What an antibody needs at one surface of the thioesterase YigI

Target, the medium/long-chain acyl-CoA thioesterase YigI from Pseudomonadota: MSLSPIQVSQGFNLMLGVQLLDWTAQGVTGQMRLRADMLNSAGIAHGGVYCSLLDFACGVAGCHAPEGEPRKFCVTLSLNTNFIASAVEGDLLTVRARRVGGGSRLFFAEAEIHNEDGALLAKGSGAFRHISPRNQDMRG
Starting antibody Fv, heavy chain (HC) then light chain (LC): VH: EVQLQQSGAELVKPGASVKLSCTASGFDFTSYAIHWVKQRPEQGLEWIGRIVPANGDARYDPKFQGKATITADTSSNSAYLQVSSLTSEDTAVYYCARRPDSSRALLYWGQGTSVTVSS VL: DIQMTQTTSSLSASLGDRVTISCRASQDISTNLNWYQQKPDGTVKLLIYYASRLQSGVPSRFSGSGSGTDYSLTISNLEQEDVATYFCQQSGDTIWTFGGGTKLEIK

In silico complex, binder last:
């Protein structure tokens, strides 16, 4: 059983409102509109919003399961983020991530965020640990 | 200083095509979309579309789909608007424009290119 | 496409007047609304962005307001140099659209 990470996300990831556009073994593309409650005191995107998008996309990229296979899950072990350019309220942010290494227990992923103009806003890389699905209830 | 320099006025015949240029300077061309805006004589402004120069992705108002083609050349820092199958409805001034970092508005405008379609 | 309507196509006012130009969107655009001035020579200038924020270098007699679908531009203490056509424009969608314009004249 395969579910979109957004559809099974609760709390914080659901609040972000990232829409998945493409999710394959080669990577993931998501989009999110920057809202007023995502700004810092200077009126531009909060760095934590960038971190949250990068973390989500990296994890999703390494947890791809082909249609009909059990859902995969992971937890973040580390995330390194570079903040490159600002975004303003109303901007449509596109995050792209891919798995870059690892094995059955751990994986590494990279992601980038661009605005509608093609400008690079942020880059991230991280390490993630696969977690076991619940026993044989193919919830996911 | 951000500048958008547009090509000169065009006098063209019905049924032909015209290709207008917009050359950018003073900023990283690959980091900003270039927008195109049409204004017919004594009429309002109409957004045609925009191009993302970094990947060539163009987006159009549906009413210009098939009429307008927007392209970009990163080696010359130039965006182009081609208008095909010209009729009198295409007689207009065409502007290129770019947003600033601080808003989703068009702050930087080219000087405009006048296109006259005459029989 | 989101339709932007400026119901007043032309407006006459006297020097020193306060004038208000209205703009309505066909759907909620969440204050993603900009105002432009086009002088008779064709020059286009950004005045207001995000419904109410004044662009740098624009005189403070210009102000913007509104939310949802209804927006307005106000010019206080009208000056001769304010003779122009004023356009609203939404950028809350992937397709951007302009209003039809309101031509302001001094009588």
């Amino acid at each position: 059983m395969s579910l979109s990470p957004i559809q099974v996300s609760q709390g914080f990831n659901l609040m972000l409102g990232v829409q998945l556009l493409d999710w394959t073994a080669q990577g993931v593309t998501g989009q999110m509109r920057l809202r007023a409650d995502m700004l810092n005191s200077a009126g531009i995107a909060h760095g934590g919003v960038y971190c949250s998008l990068l973390d989500f996309a990296c994890g999703v990229a390494g947890c791809h399961a082909p249609e009909g296979e059990p859902r995969k899950f992971c937890v973040t072990l580390s995330l390194n983020t570079n903040f490159i350019a600002s975004a303003v309220e109303g901007d449509l942010l596109t995050v792209r991530a891919r798995r870059v290494g690892g094995g059955s227990r751990l994986f590494f992923a990279e992601a980038e965020i661009h605005n509608e103009d093609g400008a690079l806003l942020a880059k991230g890389s991280g390490a993630f640990r696969h977690i076991s699905p619940r026993n044989q209830d193919m919830r996911g | 200083e951000v500048q958008l320099q547009q090509s000169g006025a065009e006098l063209v015949k019905p049924g032909a095509s015209v290709k207008l240029s917009c050359t950018a300077s003073g900023f990283d061309f690959t980091s900003y979309a270039i927008h195109w805006v049409k204004q017919r004589p004594e009429q309002g402004l109409e957004w045609i579309g925009r191009i993302v120069p970094a990947n060539g992705d163009a987006r159009y108002d549906p009413k210009f789909q098939g009429k307008a083609t927007i392209t970009a050349d990163t080696s010359s820092n130039s965006a182009y608007l081609q208008v095909s199958s010209l009729t009198s409805e295409d007689t207009a001034v065409y502007y290129c424009a770019r947003r600033p970092d601080s808003s989703r508005a068009l702050l930087y405008w080219g000087q405009g290119t006048s296109v006259t379609v005459s029989s | 496409d989101i339709q932007m309507t400026q119901t007043t196509s032309s407006l006459s006012a006297s020097l020193g007047d306060r004038v208000t130009i209205s703009c309505r969107a066909s759907q909620d655009i969440s204050t993603n609304l900009n105002w432009y001035q086009q002088k008779p020579d064709g020059t286009v200038k950004l005045l207001i962005y995000y419904a109410s924020r004044l662009q740098s270098g624009v005189p403070s007699r210009f102000s913007g307001s509104g939310s949802g679908t209804d927006y307005s531009l106000t010019i206080s203490n009208l000056e001769q140099e304010d003779v122009a056509t004023y356009f609203c424009q939404q950028s809350g969608d992937t397709i951007w659209t302009f209003g039809g314009g309101t031509k302001l004249e001094i009588k």

Where does the antibody sit? The target site joins strand residues Arg33, Gly90, Asp91, Leu92 and Asn115 to loop residues Ala85, Ser86, Val88, Glu89, Glu116, Asp117, Gly118 and Ala119, so it is rich in acids. The structures and the verdicts on binding alike are computed, not measured, and whether any design really binds is unknown. Residues are numbered straight along each chain, not by an antibody scheme.

What holds the starting design there? In the model, HC Arg104 forms salt bridges with target Asp91 and Glu116 and hydrogen-bonds to the backbone of Gly90, though it lies near the like-charged Arg33. HC Arg99 pairs with Asp91 and rests against Asp117. HC Ala33 and Val52 also pack against Asp117, HC Ser31 against Ala119, and LC Tyr50 both packs against and hydrogen-bonds to Glu89. This design is the first reference.

What if HC takes Y32K in its first binding loop, CDR-H1, and S103G in its third, CDR-H3?
Result: the variant is far less likely to bind, by the model, and the reference stays. Tyr32 only grazes target Asp117 and Ser103 only grazes Val88, and the variant has no reliably placed interface to compare. Lysine could in principle attract Asp117, so charge alone does not account for the loss. Which replacement matters more is unresolved.

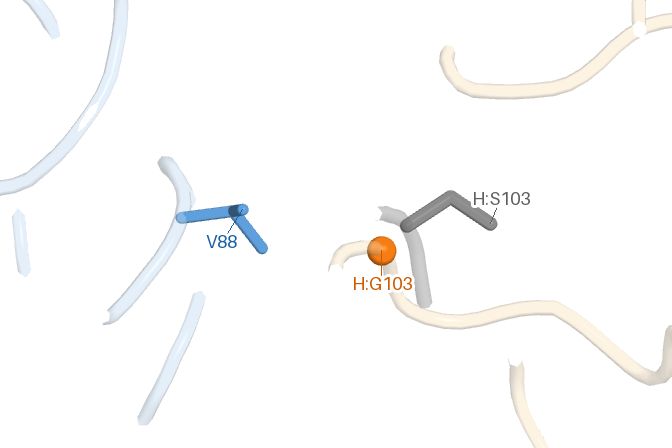
HC S103G near target Val88, laid onto the earlier pose, with the old side chain gray, the new residue orange and the target residue blue. Here and below, any dashes link polar atoms that lie close in one sampled model; the text follows the consensus of the predictions, so the two can differ.

What do T30S and Y32H, both in CDR-H1 of HC, do together?
Result: the predicted effect is strongly negative, and the reference is kept. Thr30 has slight contact with target Asp117 and Gly118, and Tyr32 with Asp117 alone. Serine is a close relative of threonine, while histidine is smaller than tyrosine. Such light contacts do not explain so large a drop, and the model gives no dependable new ones.

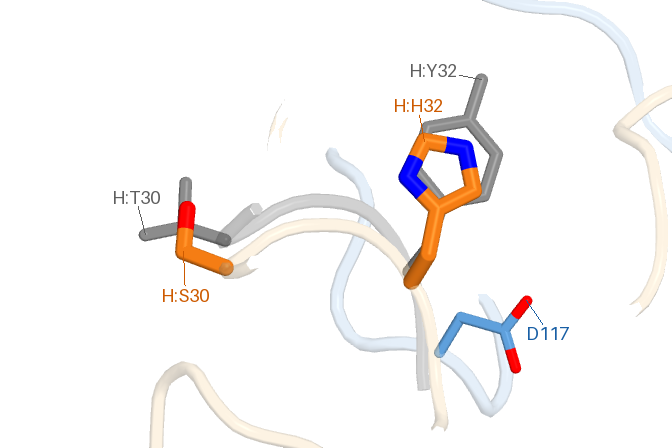
HC T30S and Y32H beside target Asp117.

How does HC fare with S31L and Y32E, neighbors in CDR-H1?
Result: this pair is predicted to be severely damaging, so the reference is unchanged. Ser31 packs against target Ala119, and Tyr32 lightly meets Asp117; neither new side chain has a trustworthy position. Glutamate may be repelled by Asp117, but that cannot be the whole story at position 32, where lysine also appears in a failed variant.

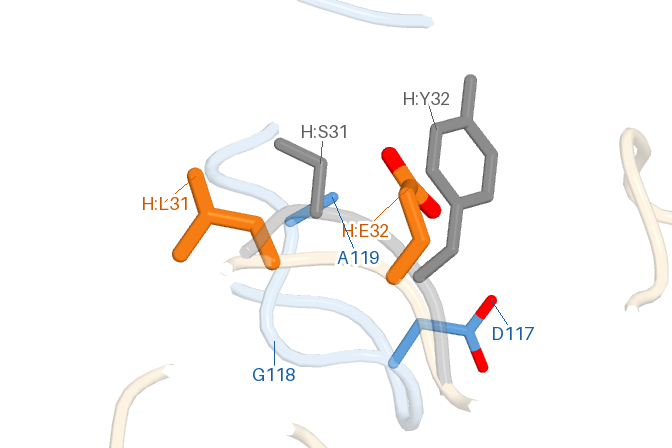
HC S31L and Y32E near target Asp117, Gly118 and Ala119, laid onto the earlier pose.

Can HC carry V52K in its second binding loop, CDR-H2, along with R104N in CDR-H3?
Result: predicted binding is weaker, a plain loss, and the reference remains. Here the model does show contacts, in a shifted pose. Lys52 replaces valine's packing on target Asp117 with a salt bridge. Asn104 packs on Glu116 and hydrogen-bonds to the backbones of Asn115 and Glu116, but arginine's salt bridges to Asp91 and Glu116 are gone. Neutral asparagine cannot restore them, which probably costs more than the new lysine pairing returns.

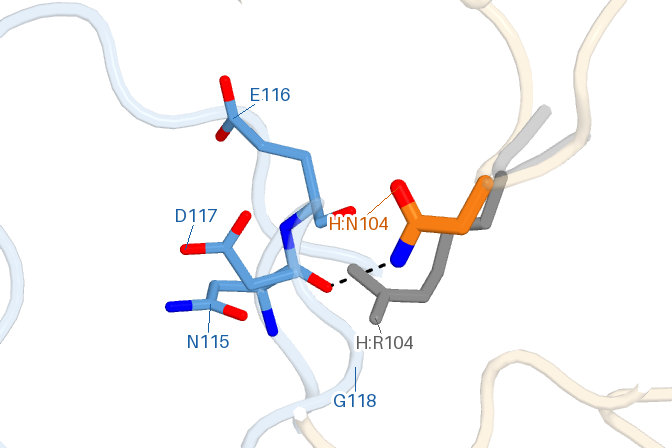
HC R104N near target Asn115, Glu116, Asp117 and Gly118, with the old binder laid onto the new pose.

What follows from V52Y and R104H at the same two HC positions?
Result: the variant is much less likely to bind, by the model, and is not carried forward. Val52 loses its modelled packing on target Asp117, and Arg104 its ties to Gly90, Asp91 and Glu116, with no confident arrangement in their place. Histidine usually carries less positive charge than arginine, a likely handicap beside these acids. The larger tyrosine may contribute too.

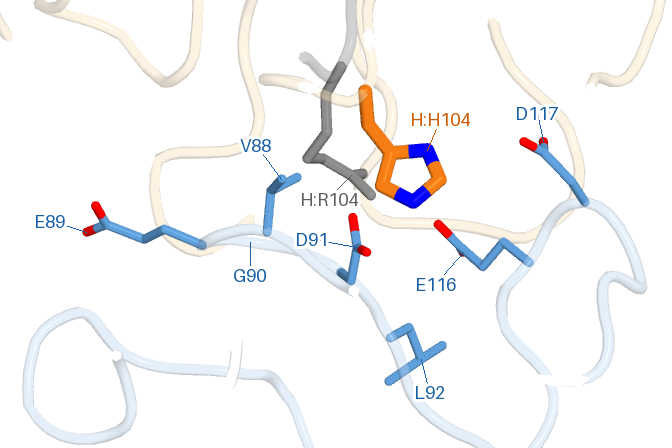
HC R104H among target residues Val88 to Leu92, Glu116 and Asp117.

What if Y32D and A33S enter CDR-H1 of HC while Y50E enters CDR-L2 of LC?
Result: the predicted effect is heavily negative, leaving the reference in place. In the reference, LC Tyr50 packs on target Glu89 and hydrogen-bonds to it, HC Ala33 packs on Asp117, and HC Tyr32 brushes Asp117. None of the replacements gains a dependable contact. Glutamate at LC position 50 would put like charges together at Glu89, a probable source of repulsion, though the three effects cannot be separated.

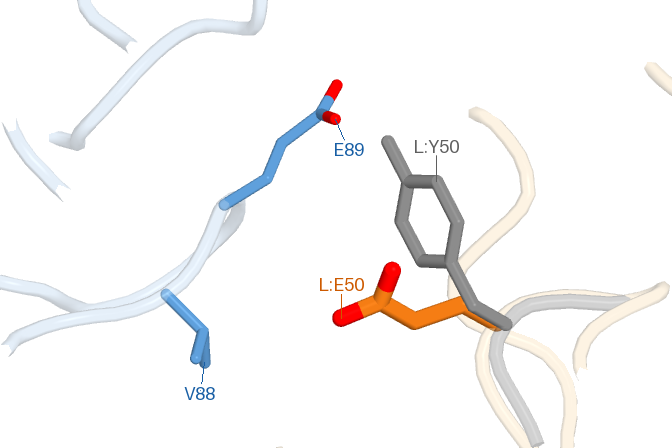
LC Y50E facing target Val88 and Glu89, laid onto the earlier pose.

Does HC tolerate S102A together with R104T, both in CDR-H3?
Result: no, the pair is predicted to be badly damaging, and the reference holds. Ser102 makes only a glancing contact with target Val88, whereas Arg104 ties together Gly90, Asp91 and Glu116. Threonine is shorter and uncharged, so it cannot form arginine's salt bridges. That is the likelier problem, although alanine's share is untested.

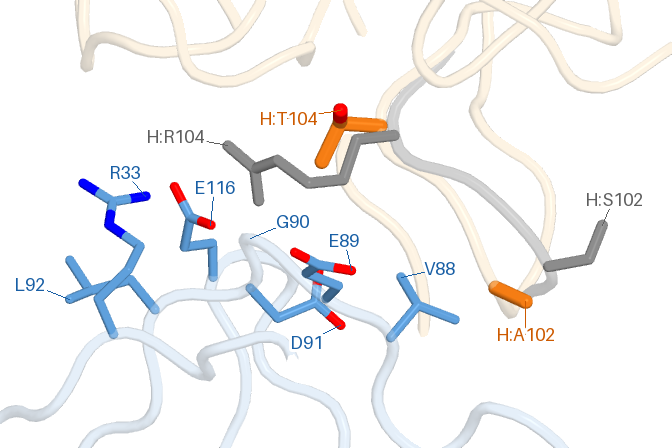
HC S102A and R104T near target Arg33, Val88 to Leu92 and Glu116, laid onto the earlier pose.

What happens with T30I in CDR-H1 and S102T and S103G in CDR-H3, all in HC?
Result: predicted binding is far weaker, and the reference is retained. The original residues have only marginal contacts: Thr30 with target Asp117 and Gly118, and both serines with Val88. The new interface is not resolved with confidence. Little contact is there to lose, so the size of the fall goes unexplained.

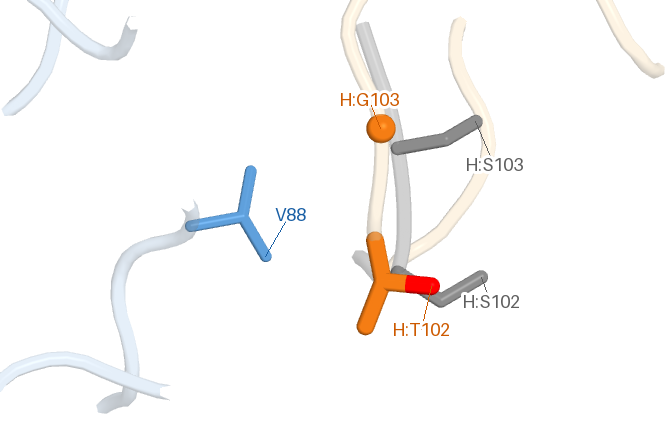
HC S102T and S103G near target Val88, laid onto the earlier pose.

What do D101E in CDR-H3 of HC and T94D in CDR-L3 of LC bring?
Result: the pair is predicted to be advantageous, and this variant becomes the new reference. HC Asp101 merely grazes target Val88; Glu101 packs on Ser86 and hydrogen-bonds to both its side chain and its backbone. Glutamate's extra length probably helps it reach. LC position 94 has no steady target contact before or after. Elsewhere, the backbone of HC Ala33 gains a hydrogen bond to Asp117, while LC Tyr50 adds packing on Val88 and exchanges its bond to Glu89's side chain for one to that residue's backbone.

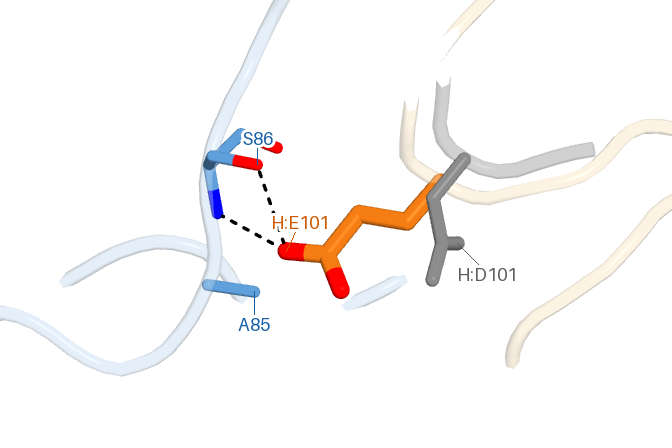
HC D101E beside target Ala85 and Ser86.

Can this new reference accept A33R in CDR-H1 and S102A in CDR-H3 of HC?
Result: the variant is far less likely to bind, by the model, and the reference stands. Ala33 packs on target Asp117 and bonds to it through its own backbone, while Ser102 barely meets Val88. Arginine's charge suits an acid, but its bulk may not fit where alanine lies close. Size is not the only concern, since the smaller serine at position 33 also belongs to a failed variant.

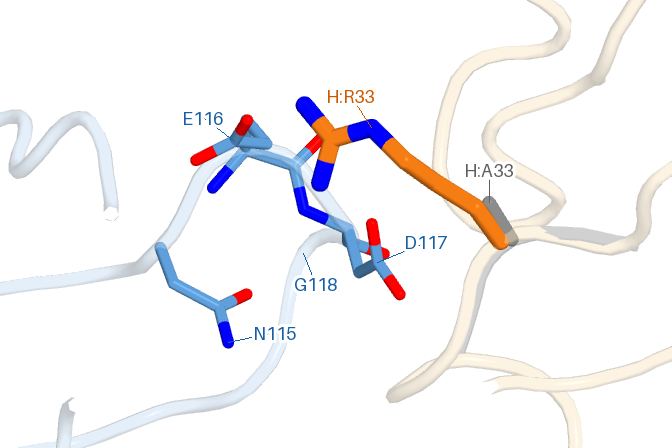
HC A33R near target Asn115, Glu116, Asp117 and Gly118, laid onto the earlier pose.

How do S31K and S102G in HC combine with N32F in CDR-L1 of LC?
Result: the predicted effect is sharply negative, and nothing is carried forward. HC Ser31 packs on target Ala119, HC Ser102 skims Val88, and LC Asn32 skims Glu89. All three lack a settled pose after replacement. Lysine is long and charged where serine meets a small, nonpolar alanine, a possible mismatch, but the blame cannot be divided.

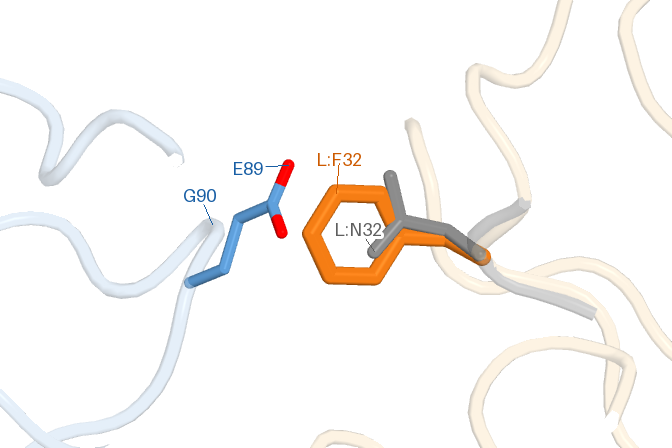
LC N32F near target Glu89 and Gly90, laid onto the earlier pose.

What if HC receives V52L in CDR-H2 and S103R and R104V in CDR-H3?
Result: this is predicted to be highly damaging, so the reference does not change. Arg104 is again the most connected residue removed, with salt bridges to target Asp91 and Glu116 and a bond to Gly90's backbone. Valine has no charge to offer them. Arg103 brings a positive charge next door, yet the model shows no confident sign that it takes over. Leu52's effect is not isolated.

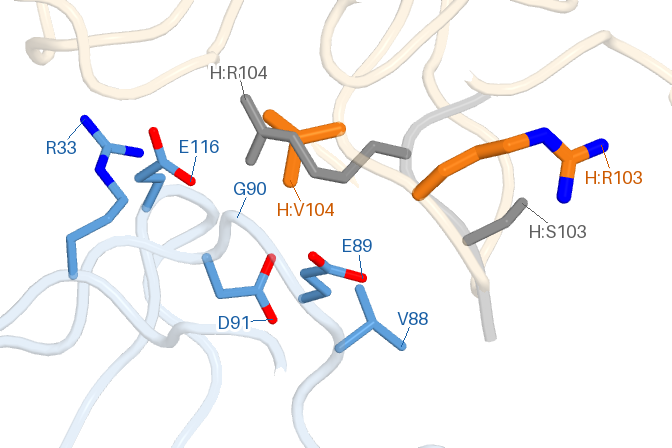
HC S103R and R104V near target Arg33, Val88 to Asp91 and Glu116.

Can HC do with S31Y in CDR-H1 and R99S and E101L in CDR-H3?
Result: predicted binding is much weaker, and the reference is kept. Arg99 has a salt bridge with target Asp91, and Glu101 packs on and hydrogen-bonds to Ser86. Serine lacks the charge for the first, and leucine's side chain cannot hydrogen-bond for the second. Those losses plausibly matter, with Tyr31 a further unknown at Ala119.

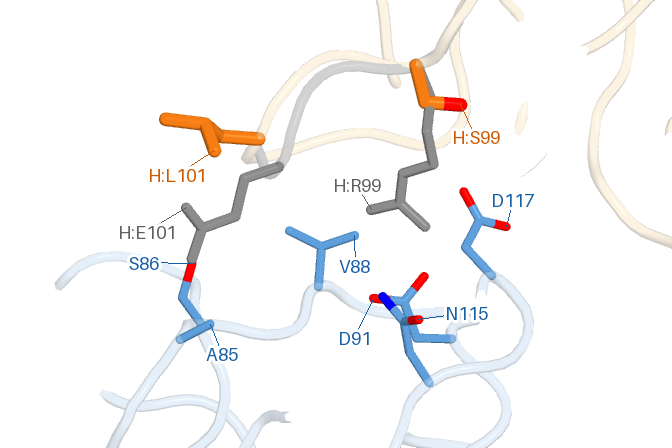
HC R99S and E101L near target Ala85, Ser86, Val88, Asp91, Asn115 and Asp117, laid onto the earlier pose.

Are the gentler HC replacements S31T in CDR-H1 and V52I in CDR-H2 accepted?
Result: together they are predicted to be strongly damaging, and the reference remains. Ser31 packs on target Ala119 and Val52 on Asp117. Each newcomer keeps its predecessor's general character but is slightly larger. Limited room may be the reason, though the model offers no reliable pose to confirm it.

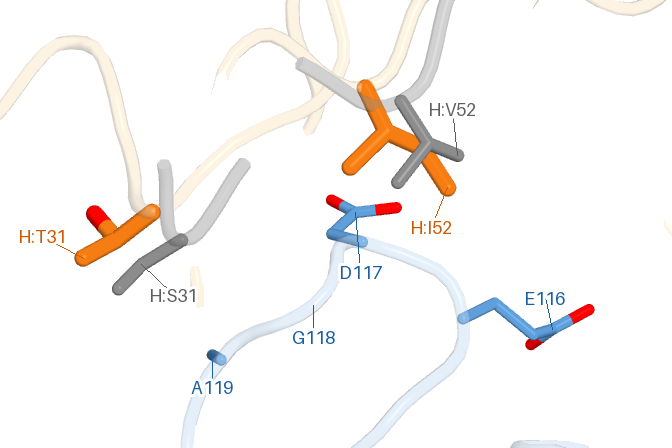
HC S31T and V52I near target Glu116, Asp117, Gly118 and Ala119.

What do D57E in CDR-H2 of HC and T31S and N32L in CDR-L1 of LC do?
Result: the variant is more likely to bind, by the model, and it becomes the reference. LC Leu32 still touches target Glu89 only lightly and now just reaches Gly90; the other two positions have no steady contact before or after. LC Tyr50 regains its bond to Glu89's side chain but loses its backbone bond there and its packing on Val88, and HC Glu101 no longer packs on Ser86. This mixed exchange does not explain the gain.

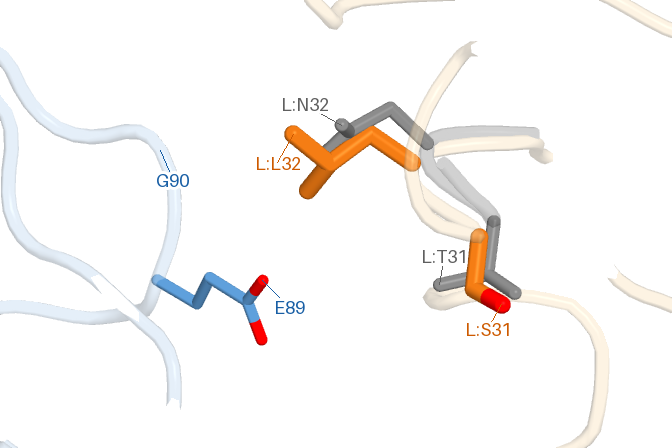
LC T31S and N32L near target Glu89 and Gly90.

What becomes of the updated reference with R99L and S102Q in HC and L32I in LC?
Result: the predicted effect is severely negative, and the reference is not replaced. HC Arg99 has a salt bridge with target Asp91 that uncharged leucine cannot make, a likely contributor. HC Ser102 and LC Leu32 have only faint contacts, at Val88 and at Glu89 and Gly90. Isoleucine is close to leucine in size and polarity, so its part is unclear.

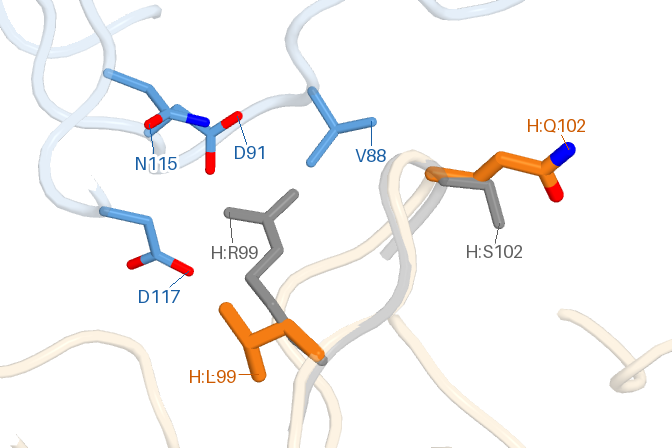
HC R99L and S102Q near target Val88, Asp91, Asn115 and Asp117, laid onto the earlier pose.

Does HC gain from A33S in CDR-H1 with S103E in CDR-H3?
Result: the pair is predicted to be very damaging, and the reference stands. Ser33 hydrogen-bonds to target Asp117 but gives up alanine's packing and backbone bond. Glu103 still only grazes Val88. HC Arg99 adds a salt bridge with Asp117 and LC Leu32 packs on Glu89, yet HC Ser31 leaves Ala119 and HC Glu101 loses both bonds to Ser86. The lost contacts probably outweigh the new ones.

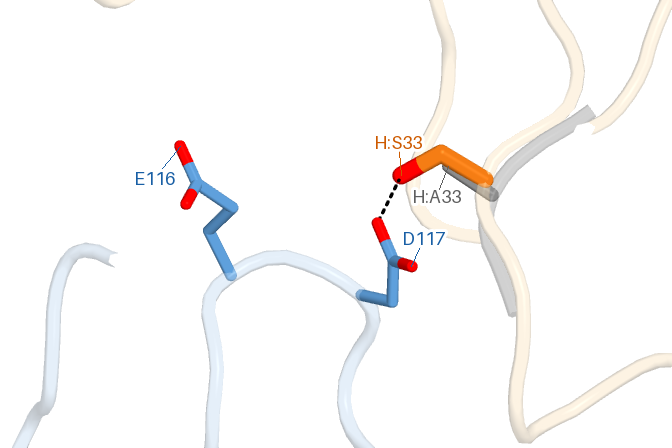
HC A33S near target Glu116 and Asp117.

Which design is best overall? It is the last reference, carrying D57E and D101E in HC and T31S, N32L and T94D in LC. By the model it is far more likely to bind than the starting design, with moderate confidence in its interface.
Final antibody Fv, HC then LC: VH: EVQLQQSGAELVKPGASVKLSCTASGFDFTSYAIHWVKQRPEQGLEWIGRIVPANGEARYDPKFQGKATITADTSSNSAYLQVSSLTSEDTAVYYCARRPESSRALLYWGQGTSVTVSS VL: DIQMTQTTSSLSASLGDRVTISCRASQDISSLLNWYQQKPDGTVKLLIYYASRLQSGVPSRFSGSGSGTDYSLTISNLEQEDVATYFCQQSGDDIWTFGGGTKLEIK

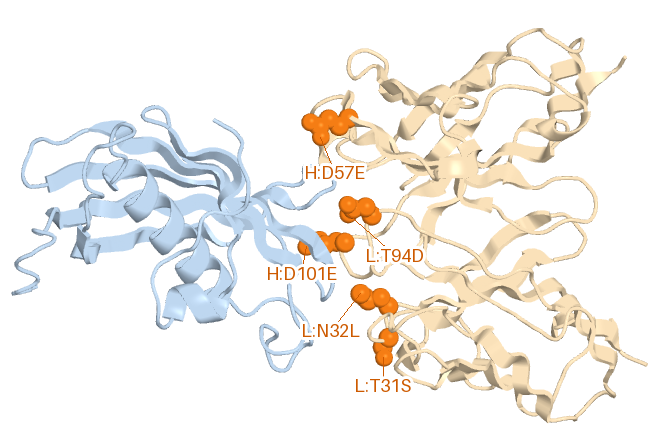
The whole final complex, with the target pale blue, the binder pale orange and the side chains that differ from the start as orange spheres.

What does this target want from a binder? The predictions favor positive charge facing its acids: arginine at HC 104 for Asp91 and Glu116, and arginine at HC 99 for Asp91. Every variant lacking either one loses, though always alongside other replacements. At HC 101, glutamate is favored for its bonds to Ser86; leucine there belongs to a failed variant. LC 50 favors tyrosine against Glu89, and an acid there looks risky.

Small residues are favored where HC meets Asp117 and Ala119: serine at 31, alanine at 33 and valine at 52. Larger side chains at 31 and 52 appear only in losing variants, and at 33 even serine does. HC Tyr32, Ser102 and Ser103 touch little, yet no variant that changes them wins, so they are best left alone until tested singly. At LC 32, leucine appears in a winning variant, while phenylalanine and isoleucine appear in losing ones. The helpful changes at HC 57 and LC 31, 32 and 94 came in groups, so their separate worth remains open.